# Substitutions in a nanobody modelled against an Actinomycetospora DUF2795 protein

Target, a DUF2795 domain-containing protein from Actinomycetospora (possibly a single domain of it): MAAVLDGIDFPVRPWQIAAAADEFGVDALTRTKIAQIPDREYSDVFDIVVALTSTPAHLRSRRPL

Starting binder, a 117-residue nanobody numbered sequentially along its chain: QVQLQESGGGLVQPGGSLRLSCAASGSITDDNLVGWYRQAPGKQREPVAISLTESYLLYAEPVKGRFTISRDNAQNKVYLQMNSLKPEDTAVYYCWLYDWATDENSWGQGTQVTVSS

In silico complex, binder last:
């Protein structure tokens, strides 16, 4: 993951992060995490890493029927 | 889950320095992210510094140039050197570890840092 993040040109949006990750060939868990971050511009690696390592509220609050 | 315990907090004057330490109960490897968050009264916990790898270090904008994170994987320790402290740095500081393999966060109990005249 560090190698993918180090190669990104900022500012960046989640679809651009996903494209870089797909080209690099990251694992399924990492790819899923990229799909879950908020859809906004990210200004630096710190901003992305904080988003990736936060448990998205919608996943934690998802309840069975 | 790794247990984390912070130390080194205290009362310091503006412009002063403190060094926070964090002891981990398990191994810290380069596959783990480690860092520091802080929480001021009535505010949300916010990230301060993250060690992505031993040499890839990331900082929140308000602390760049003043704070330095480091890690000692051999001793399972994480540090935060805080220089040029300001009253706005007053908060409870939490050691943090993230495991990419499990998508799990681990948190310490926190250490109080107070910057006041």
């Amino acid at each position: 993951m560090a190698a993918v993040l180090d190669g990104i040109d900022f500012p960046v949006r989640p679809w651009q992060i996903a494209a870089a990750a797909d080209e690099f060939g990251v694992d399924a868990l990492t790819r899923t995490k990229i799909a879950q971050i908020p859809d906004r511009e990210y200004s630096d690696v710190f901003d992305i890493v904080v988003a990736l390592t936060s448990t998205p509220a919608h996943l934690r609050s998802r309840r069975p029927l | 889950q790794v247990q984390l315990q912070e130390s080194g907090g205290g009362l310091v004057q503006p412009g002063g320095s403190l060094r926070l330490s964090c002891a981990a109960s398990g191994s810290i490897t380069d596959d783990n992210l480690v860092g520091w968050y802080r929480q001021a009264p009535g505010k949300q916990r916010e990230p301060v510094a993250i060690s992505l790898t031993e040499s890839y270090l990331l900082y929140a904008e308000p602390v760049k140039g003043r704070f330095t994170i480091s890690r000692d994987n051999a001793q399972n320790k994480v540090y935060l050197q805080m220089n040029s402290l300001k009253p706005e740095d007053t908060a409870v500081y939490y050691c943090w570890l993230y495991d990419w393999a499990t998508d799990e966060n681990s948190w310490g109990q926190g250490t109080q840092v107070t910057v006041s005249s």

The site is largely helical. Target Val45, Phe46, Val49 and Val50 form a hydrophobic patch, covered by the binder's CDR2 and framework. CDR2 also reaches target Ala2 and Asp6, while CDR3 meets target Met1, Lys33, Leu52 and Thr53.

No experiment stands behind these structures or binding outcomes; all are predictions. Each round modifies the working design, the best so far, and is compared with it.

## Round 1

The variant carrying Tyr98 to Thr and Ala101 to Phe, both in CDR3, is predicted to associate more readily than the starting design. Phe101 packs against target Leu29, which alanine only grazed, while Thr98 gives up most of the contact with target Thr53. Binder Trp100 gains packing and a hydrogen bond with target Thr30, and Glu61 comes near the like-charged target Asp44. The added packing plausibly outweighs the drawbacks, and both substitutions are carried forward.

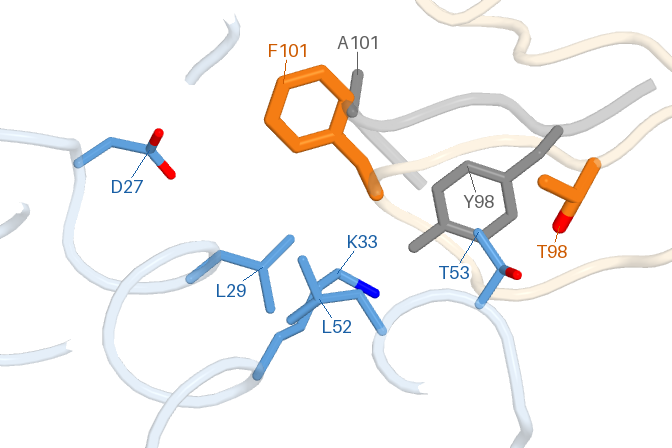
Tyr98 to Thr and Ala101 to Phe near target Leu29 and Thr53, with old side chains gray, new ones orange and target residues blue. The close-ups each come from a single predicted structure, whose polar contacts are dashed; the text goes by what most predictions agree on, which may be fewer bonds.

## Round 2

For Asp103 to Asn and Asn105 to Arg in CDR3, the predicted verdict is greatly reduced binding. The salt bridge from position 103 to target Lys33 becomes a hydrogen bond from a neutral amide. Arg105 adds a backbone hydrogen bond to target Thr53, and Thr98 packs there too. Losing the charge pair may be costly, but the arginine could also contribute.

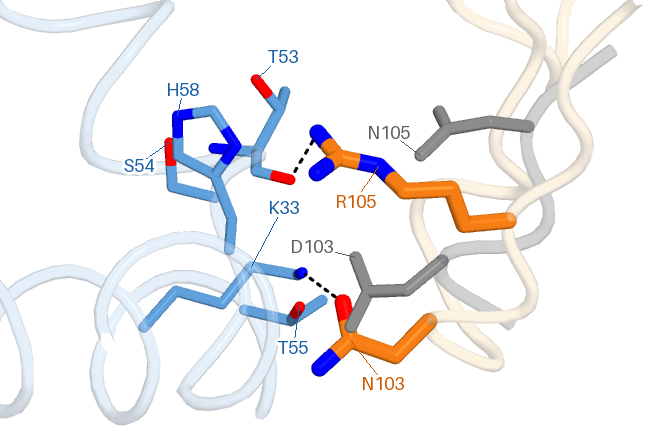
Asp103 to Asn and Asn105 to Arg beside target Lys33 and Thr53.

## Round 3

Consider Ile50 to Val, Tyr56 to Lys and Leu58 to Ile in CDR2, which together sharply worsen predicted binding. Val50 scarcely reaches target Phe46 and Val49, and Ile58 loses target Val49. Lys56 trades packing on target Val45 for a salt bridge to target Asp6, which apparently cannot make up for thinner coverage of the hydrophobic patch.

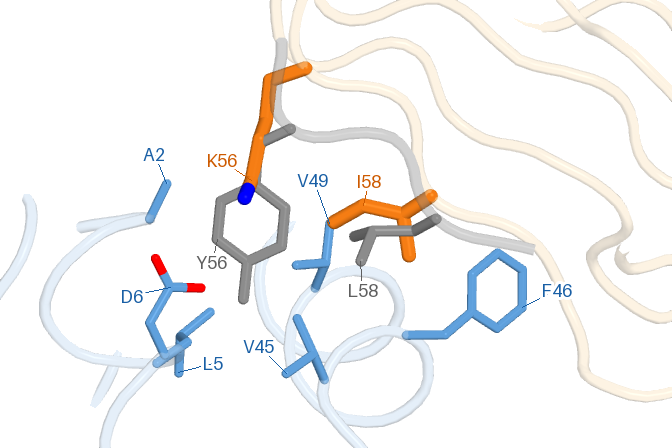
Leu58 to Ile and Tyr56 to Lys with target Asp6, Val45, Phe46 and Val49.

## Round 4

With Thr98 to Ser and Trp100 to Phe in CDR3, the nanobody is expected to associate less readily than the working design. Position 98 stays marginal to target Thr53. Phe100 still packs against target Thr30 and Lys33, but lacks the indole NH and loses both the Thr30 hydrogen bond and contact with target Leu52. These losses are the likelier explanation.

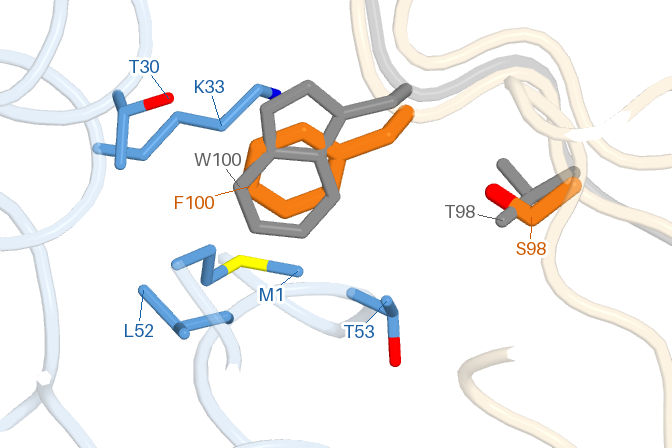
Trp100 to Phe and Thr98 to Ser among target Thr30, Lys33, Leu52 and Thr53.

## Round 5

The computed verdict on Leu33 to Trp in CDR1, with Ile50 to Val and Tyr59 to Lys in CDR2, is much weaker binding. Trp33 packs against target Met1, Val49, Leu52 and Thr53, where leucine made only glancing contacts. Val50 retains target Phe46 and Val49, Lys59 remains peripheral, and binder Glu61 no longer lies close to target Asp44. These contacts look favorable and leave the result unexplained.

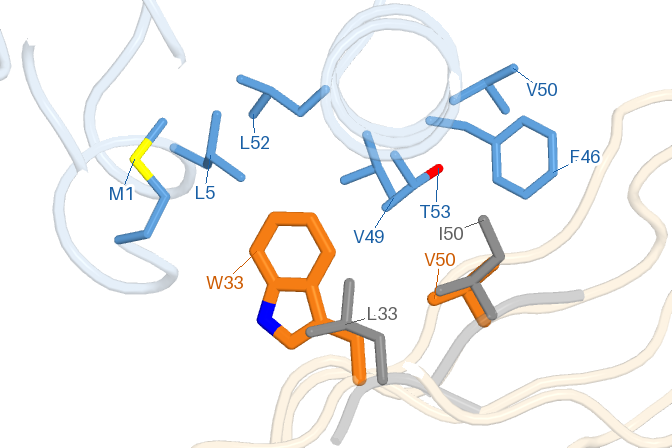
Leu33 to Trp and Ile50 to Val facing target Met1, Phe46, Val49, Leu52 and Thr53.

## Round 6

Consider Tyr59 to Asn in CDR2 and Asp103 to Glu in CDR3, which leave modelled binding about the same. Asn59, like tyrosine, only brushes target Phe46. Glu103 preserves the salt bridge to target Lys33, suggesting that either acidic side chain can serve. The working design is retained.

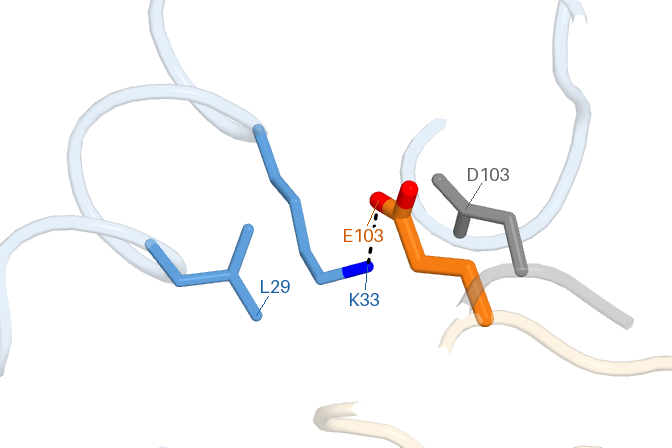
Asp103 to Glu beside target Leu29 and Lys33.

## Round 7

A CDR2 bearing Leu52 to Ile, Tyr56 to Ser and Tyr59 to Trp gives a variant predicted to associate less readily. Ile52 loosens the packing against target Ala2 and Val49, and the small Ser56 loses target Val45 and hardly meets Ala2. Trp59 stays at the margin of target Phe46. Reduced nonpolar contact around target Ala2 is a plausible cause.

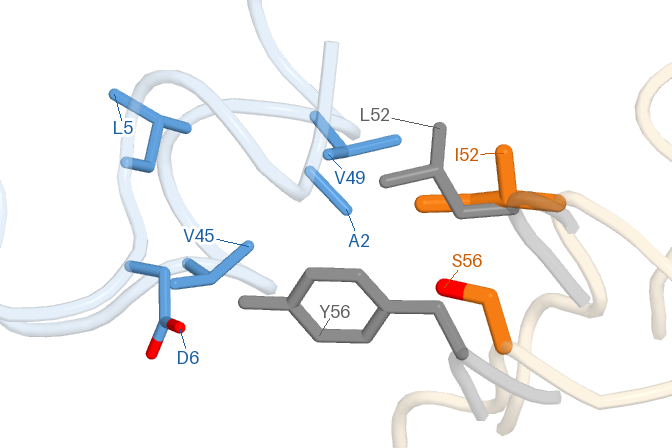
Tyr56 to Ser and Leu52 to Ile near target Ala2, Val45 and Val49.

## Round 8

For Thr53 to Ser and Tyr59 to Phe in CDR2, plus Asn105 to Arg in CDR3, the modelled verdict is reduced binding. Binder position 53 has no stable target contact in either form, and position 59 still only skims target Phe46. Arg105 gains hydrogen bonds to the backbone of target Thr53 and Thr55. The contacts do not explain the decline, though both variants containing this arginine have fared poorly.

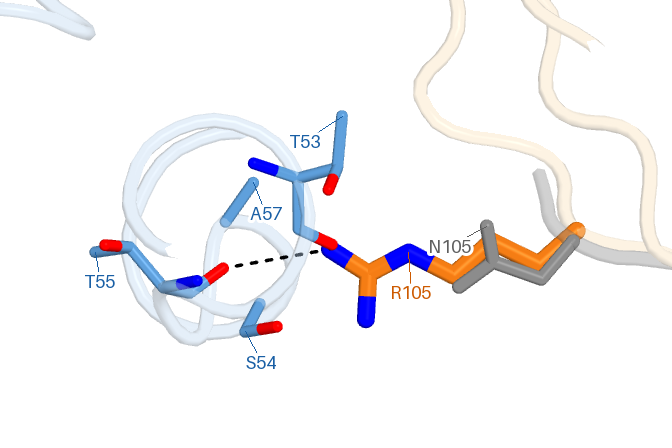
Asn105 to Arg alongside target Thr53, Ser54 and Thr55.

## Round 9

Consider Leu58 to Val and Tyr59 to Trp in CDR2, which lower the expected affinity. The shorter Val58 keeps target Val45 and Phe46 but misses Val49, and binder Leu52 loses its packing against target Ala2. Trp59 adds no firm contact. Leucine's reach across the patch may be what is missing.

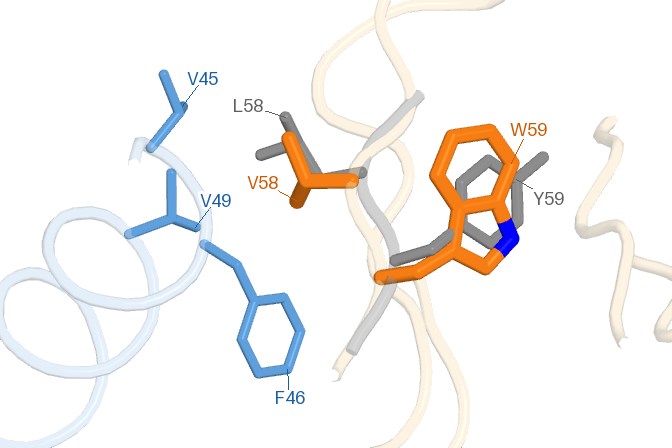
Leu58 to Val and Tyr59 to Trp over target Val45, Phe46 and Val49.

## Round 10

The variant with Leu58 to Phe in CDR2 and Asn105 to His in CDR3 is predicted to associate far less readily. Although larger than leucine, Phe58 also loses target Val49 while keeping Val45 and Phe46. His105 adds only a faint contact with target Thr53. Shape, as well as hydrophobicity, seems to matter at position 58.

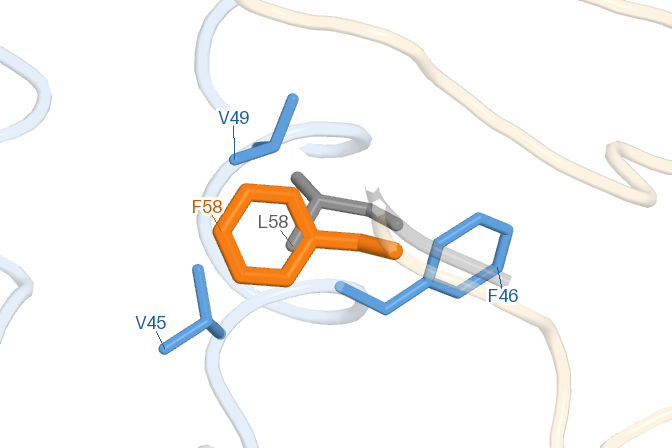
Leu58 to Phe against target Val45, Phe46 and Val49.

## Round 11

The predicted verdict on Tyr59 to Trp in CDR2 and Phe101 to Gly in CDR3 is weaker binding. Trp59 again only grazes target Phe46, and the close approach of binder Glu61 to target Asp44 disappears. Glycine gives up the packing against target Leu29 and may also make the loop more flexible, either of which could contribute.

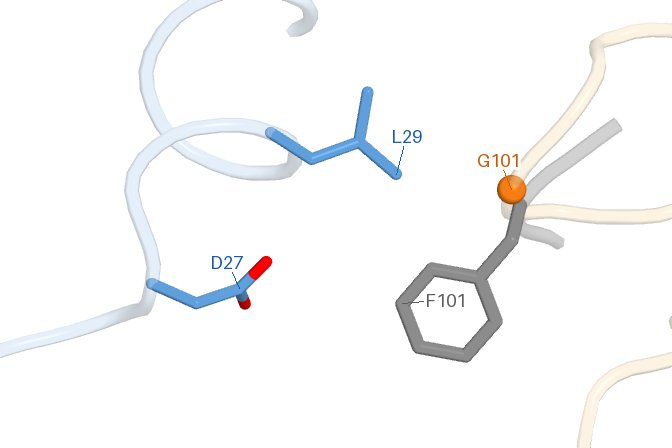
Phe101 to Gly near target Asp27 and Leu29.

## Round 12

Consider Ile50 to Thr and Leu58 to Glu in CDR2, which severely worsen computed binding. No reliable bound arrangement emerges, so new contacts cannot be assigned. Both original residues pack against target Phe46 and Val49, where burying a hydroxyl and a carboxylate would probably cost hydration with little in return.

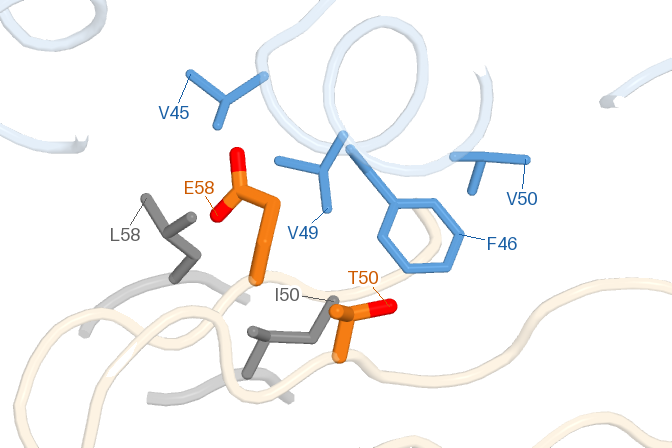
Leu58 to Glu and Ile50 to Thr with target Val45, Phe46, Val49 and Val50.

## Round 13

With Leu58 to Tyr and Tyr59 to Met in CDR2 and Asp103 to Trp in CDR3, the nanobody is expected to associate much less readily. Its placement on the target is uncertain. The substitutions replace the leucine spanning the hydrophobic patch, alter its peripheral neighbor and remove the acid paired with target Lys33. Their separate effects cannot be resolved.

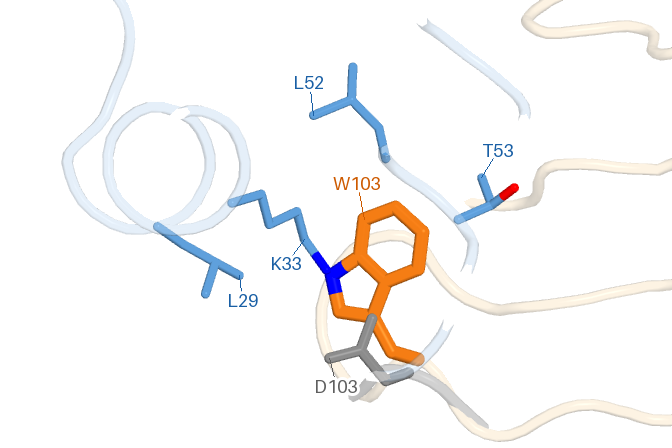
Asp103 to Trp near target Leu29 and Lys33, with the variant laid onto the earlier design's pose.

## Round 14

For Tyr59 to Trp in CDR2 and Phe101 to Leu in CDR3, the computed verdict is reduced binding. Leu101 makes only light contact with target Leu29, suggesting that the broad phenyl ring covers it better. Trp59 remains marginal to target Phe46, but every variant containing it has lost ground, so it may share responsibility.

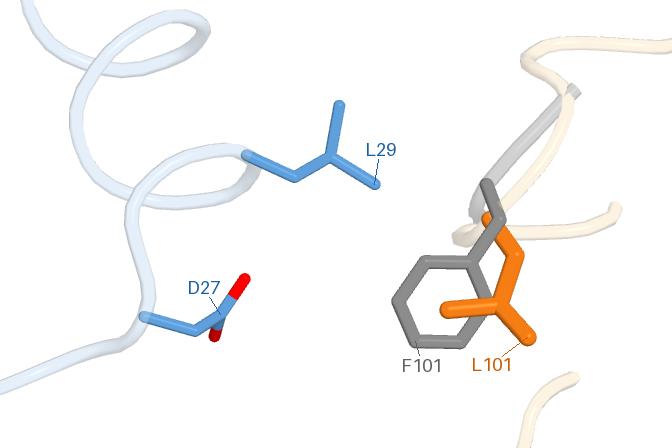
Phe101 to Leu beside target Asp27 and Leu29.

## Round 15

Consider Leu52 to Ile and Leu58 to Ile in CDR2, with Trp100 to Tyr in CDR3, which together weaken predicted binding. Ile58 preserves the leucine's contacts here, but Ile52 loses target Ala2 and scarcely meets Val49. Tyr100 keeps the hydrogen bonds to target Thr30 and Lys33, yet no longer packs against target Thr30 or Leu52. Hydrogen bonding alone appears insufficient to replace tryptophan.

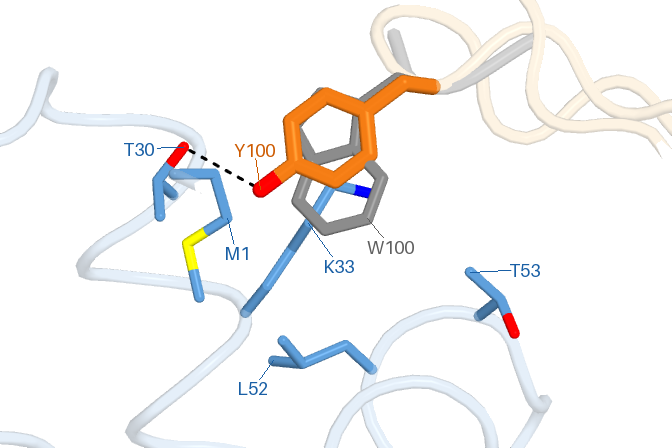
Trp100 to Tyr among target Thr30, Lys33 and Leu52.

## Round 16

The variant carrying Leu58 to Asp and Tyr59 to Phe in CDR2 is predicted to associate far less readily, and it has no dependable docking position. Tyr59 had little target contact to lose. The likelier problem is a short, charged side chain where leucine covered target Val45, Phe46 and Val49.

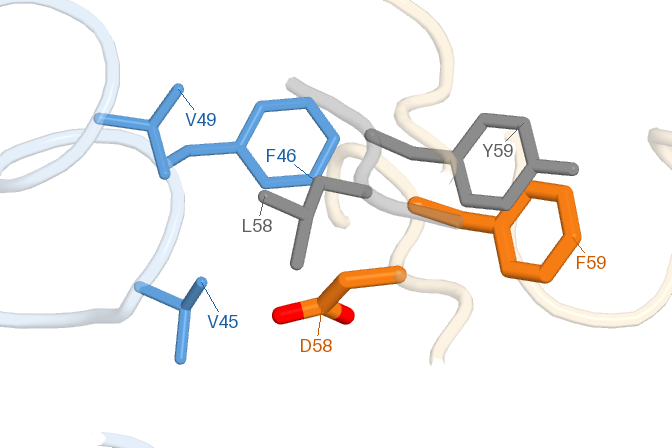
Leu58 to Asp and Tyr59 to Phe by target Val45, Phe46 and Val49.

## Round 17

The modelled verdict on Thr98 to Phe, Glu104 to Lys and Asn105 to Gln in CDR3 is improved binding. Phe98 restores the aromatic packing against target Thr53 that was given up in round 1. Lys104 reverses a charge but, like glutamate, has no persistent target contact, and Gln105 now brushes target Thr53 and Thr55. The ring is the most visible gain, although its effect is not isolated. All three substitutions join the working design.

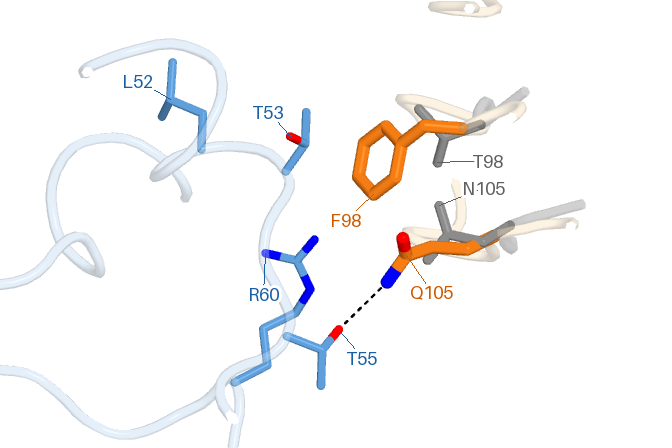
Thr98 to Phe and Asn105 to Gln near target Leu52, Thr53 and Thr55.

## Round 18

Consider Leu52 to Phe and Tyr56 to Met in CDR2, which improve predicted binding. Phe52 keeps target Ala2 and Val49 and adds Met1 and Leu5. Met56 retains target Ala2 and also reaches Leu5, while giving up packing on target Asp6 and Val45 and the hydrogen bond to Asp6. Broader nonpolar coverage of the target's N-terminus plausibly outweighs those losses. Both substitutions are kept.

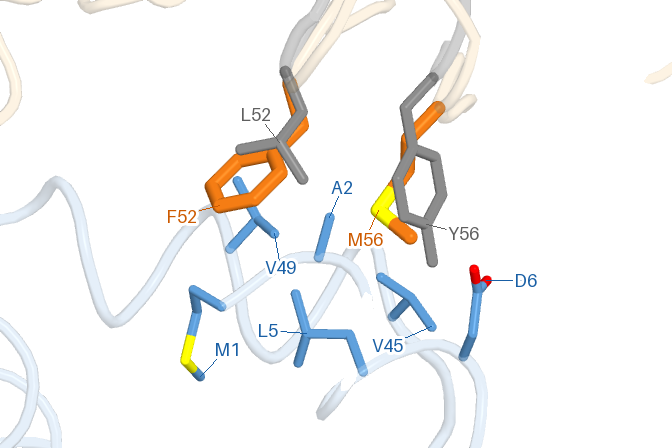
Tyr56 to Met and Leu52 to Phe around target Met1, Ala2, Leu5, Asp6 and Val49.

## The final design

The best design overall combines rounds 1, 17 and 18: QVQLQESGGGLVQPGGSLRLSCAASGSITDDNLVGWYRQAPGKQREPVAISFTESMLLYAEPVKGRFTISRDNAQNKVYLQMNSLKPEDTAVYYCWLFDWFTDKQSWGQGTQVTVSS

It differs from the start at Phe52, Met56, Phe98, Phe101, Lys104 and Gln105. Its predicted binding is far better, and its interface is modelled with confidence.

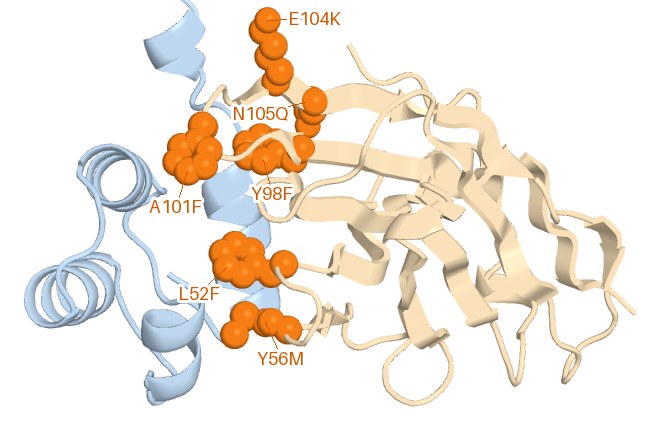
The whole final complex, with the target pale blue, the binder pale orange and side chains that differ from the start as orange spheres.

## What the target wants from a binder

The predictions favor close nonpolar coverage of target Val45, Phe46, Val49 and Val50, supplied by binder Ile50 and Leu58 with framework Pro47 and Ala60. Beside this patch, Phe52 and Met56 suit the target's N-terminal residues. In CDR3, the favored arrangement has Trp96 and Phe98 against target Thr53, Phe101 against target Leu29, and Trp100 reaching target Thr30, Lys33 and Leu52. An acid at position 103, Asp or Glu, pairs with target Lys33. Framework Lys64 forms a salt bridge with target Asp44, although the like-charged Glu61 remains nearby.

The predictions disfavor replacing Leu58, especially with an acid or an aromatic ring, shrinking positions 50, 100 or 101, and removing the charge at 103. Variants with Trp33, Ile52, Trp59 or Arg105 also fare worse. Because every round combines substitutions, these preferences are inferences, and extra contacts alone do not ensure better predicted binding.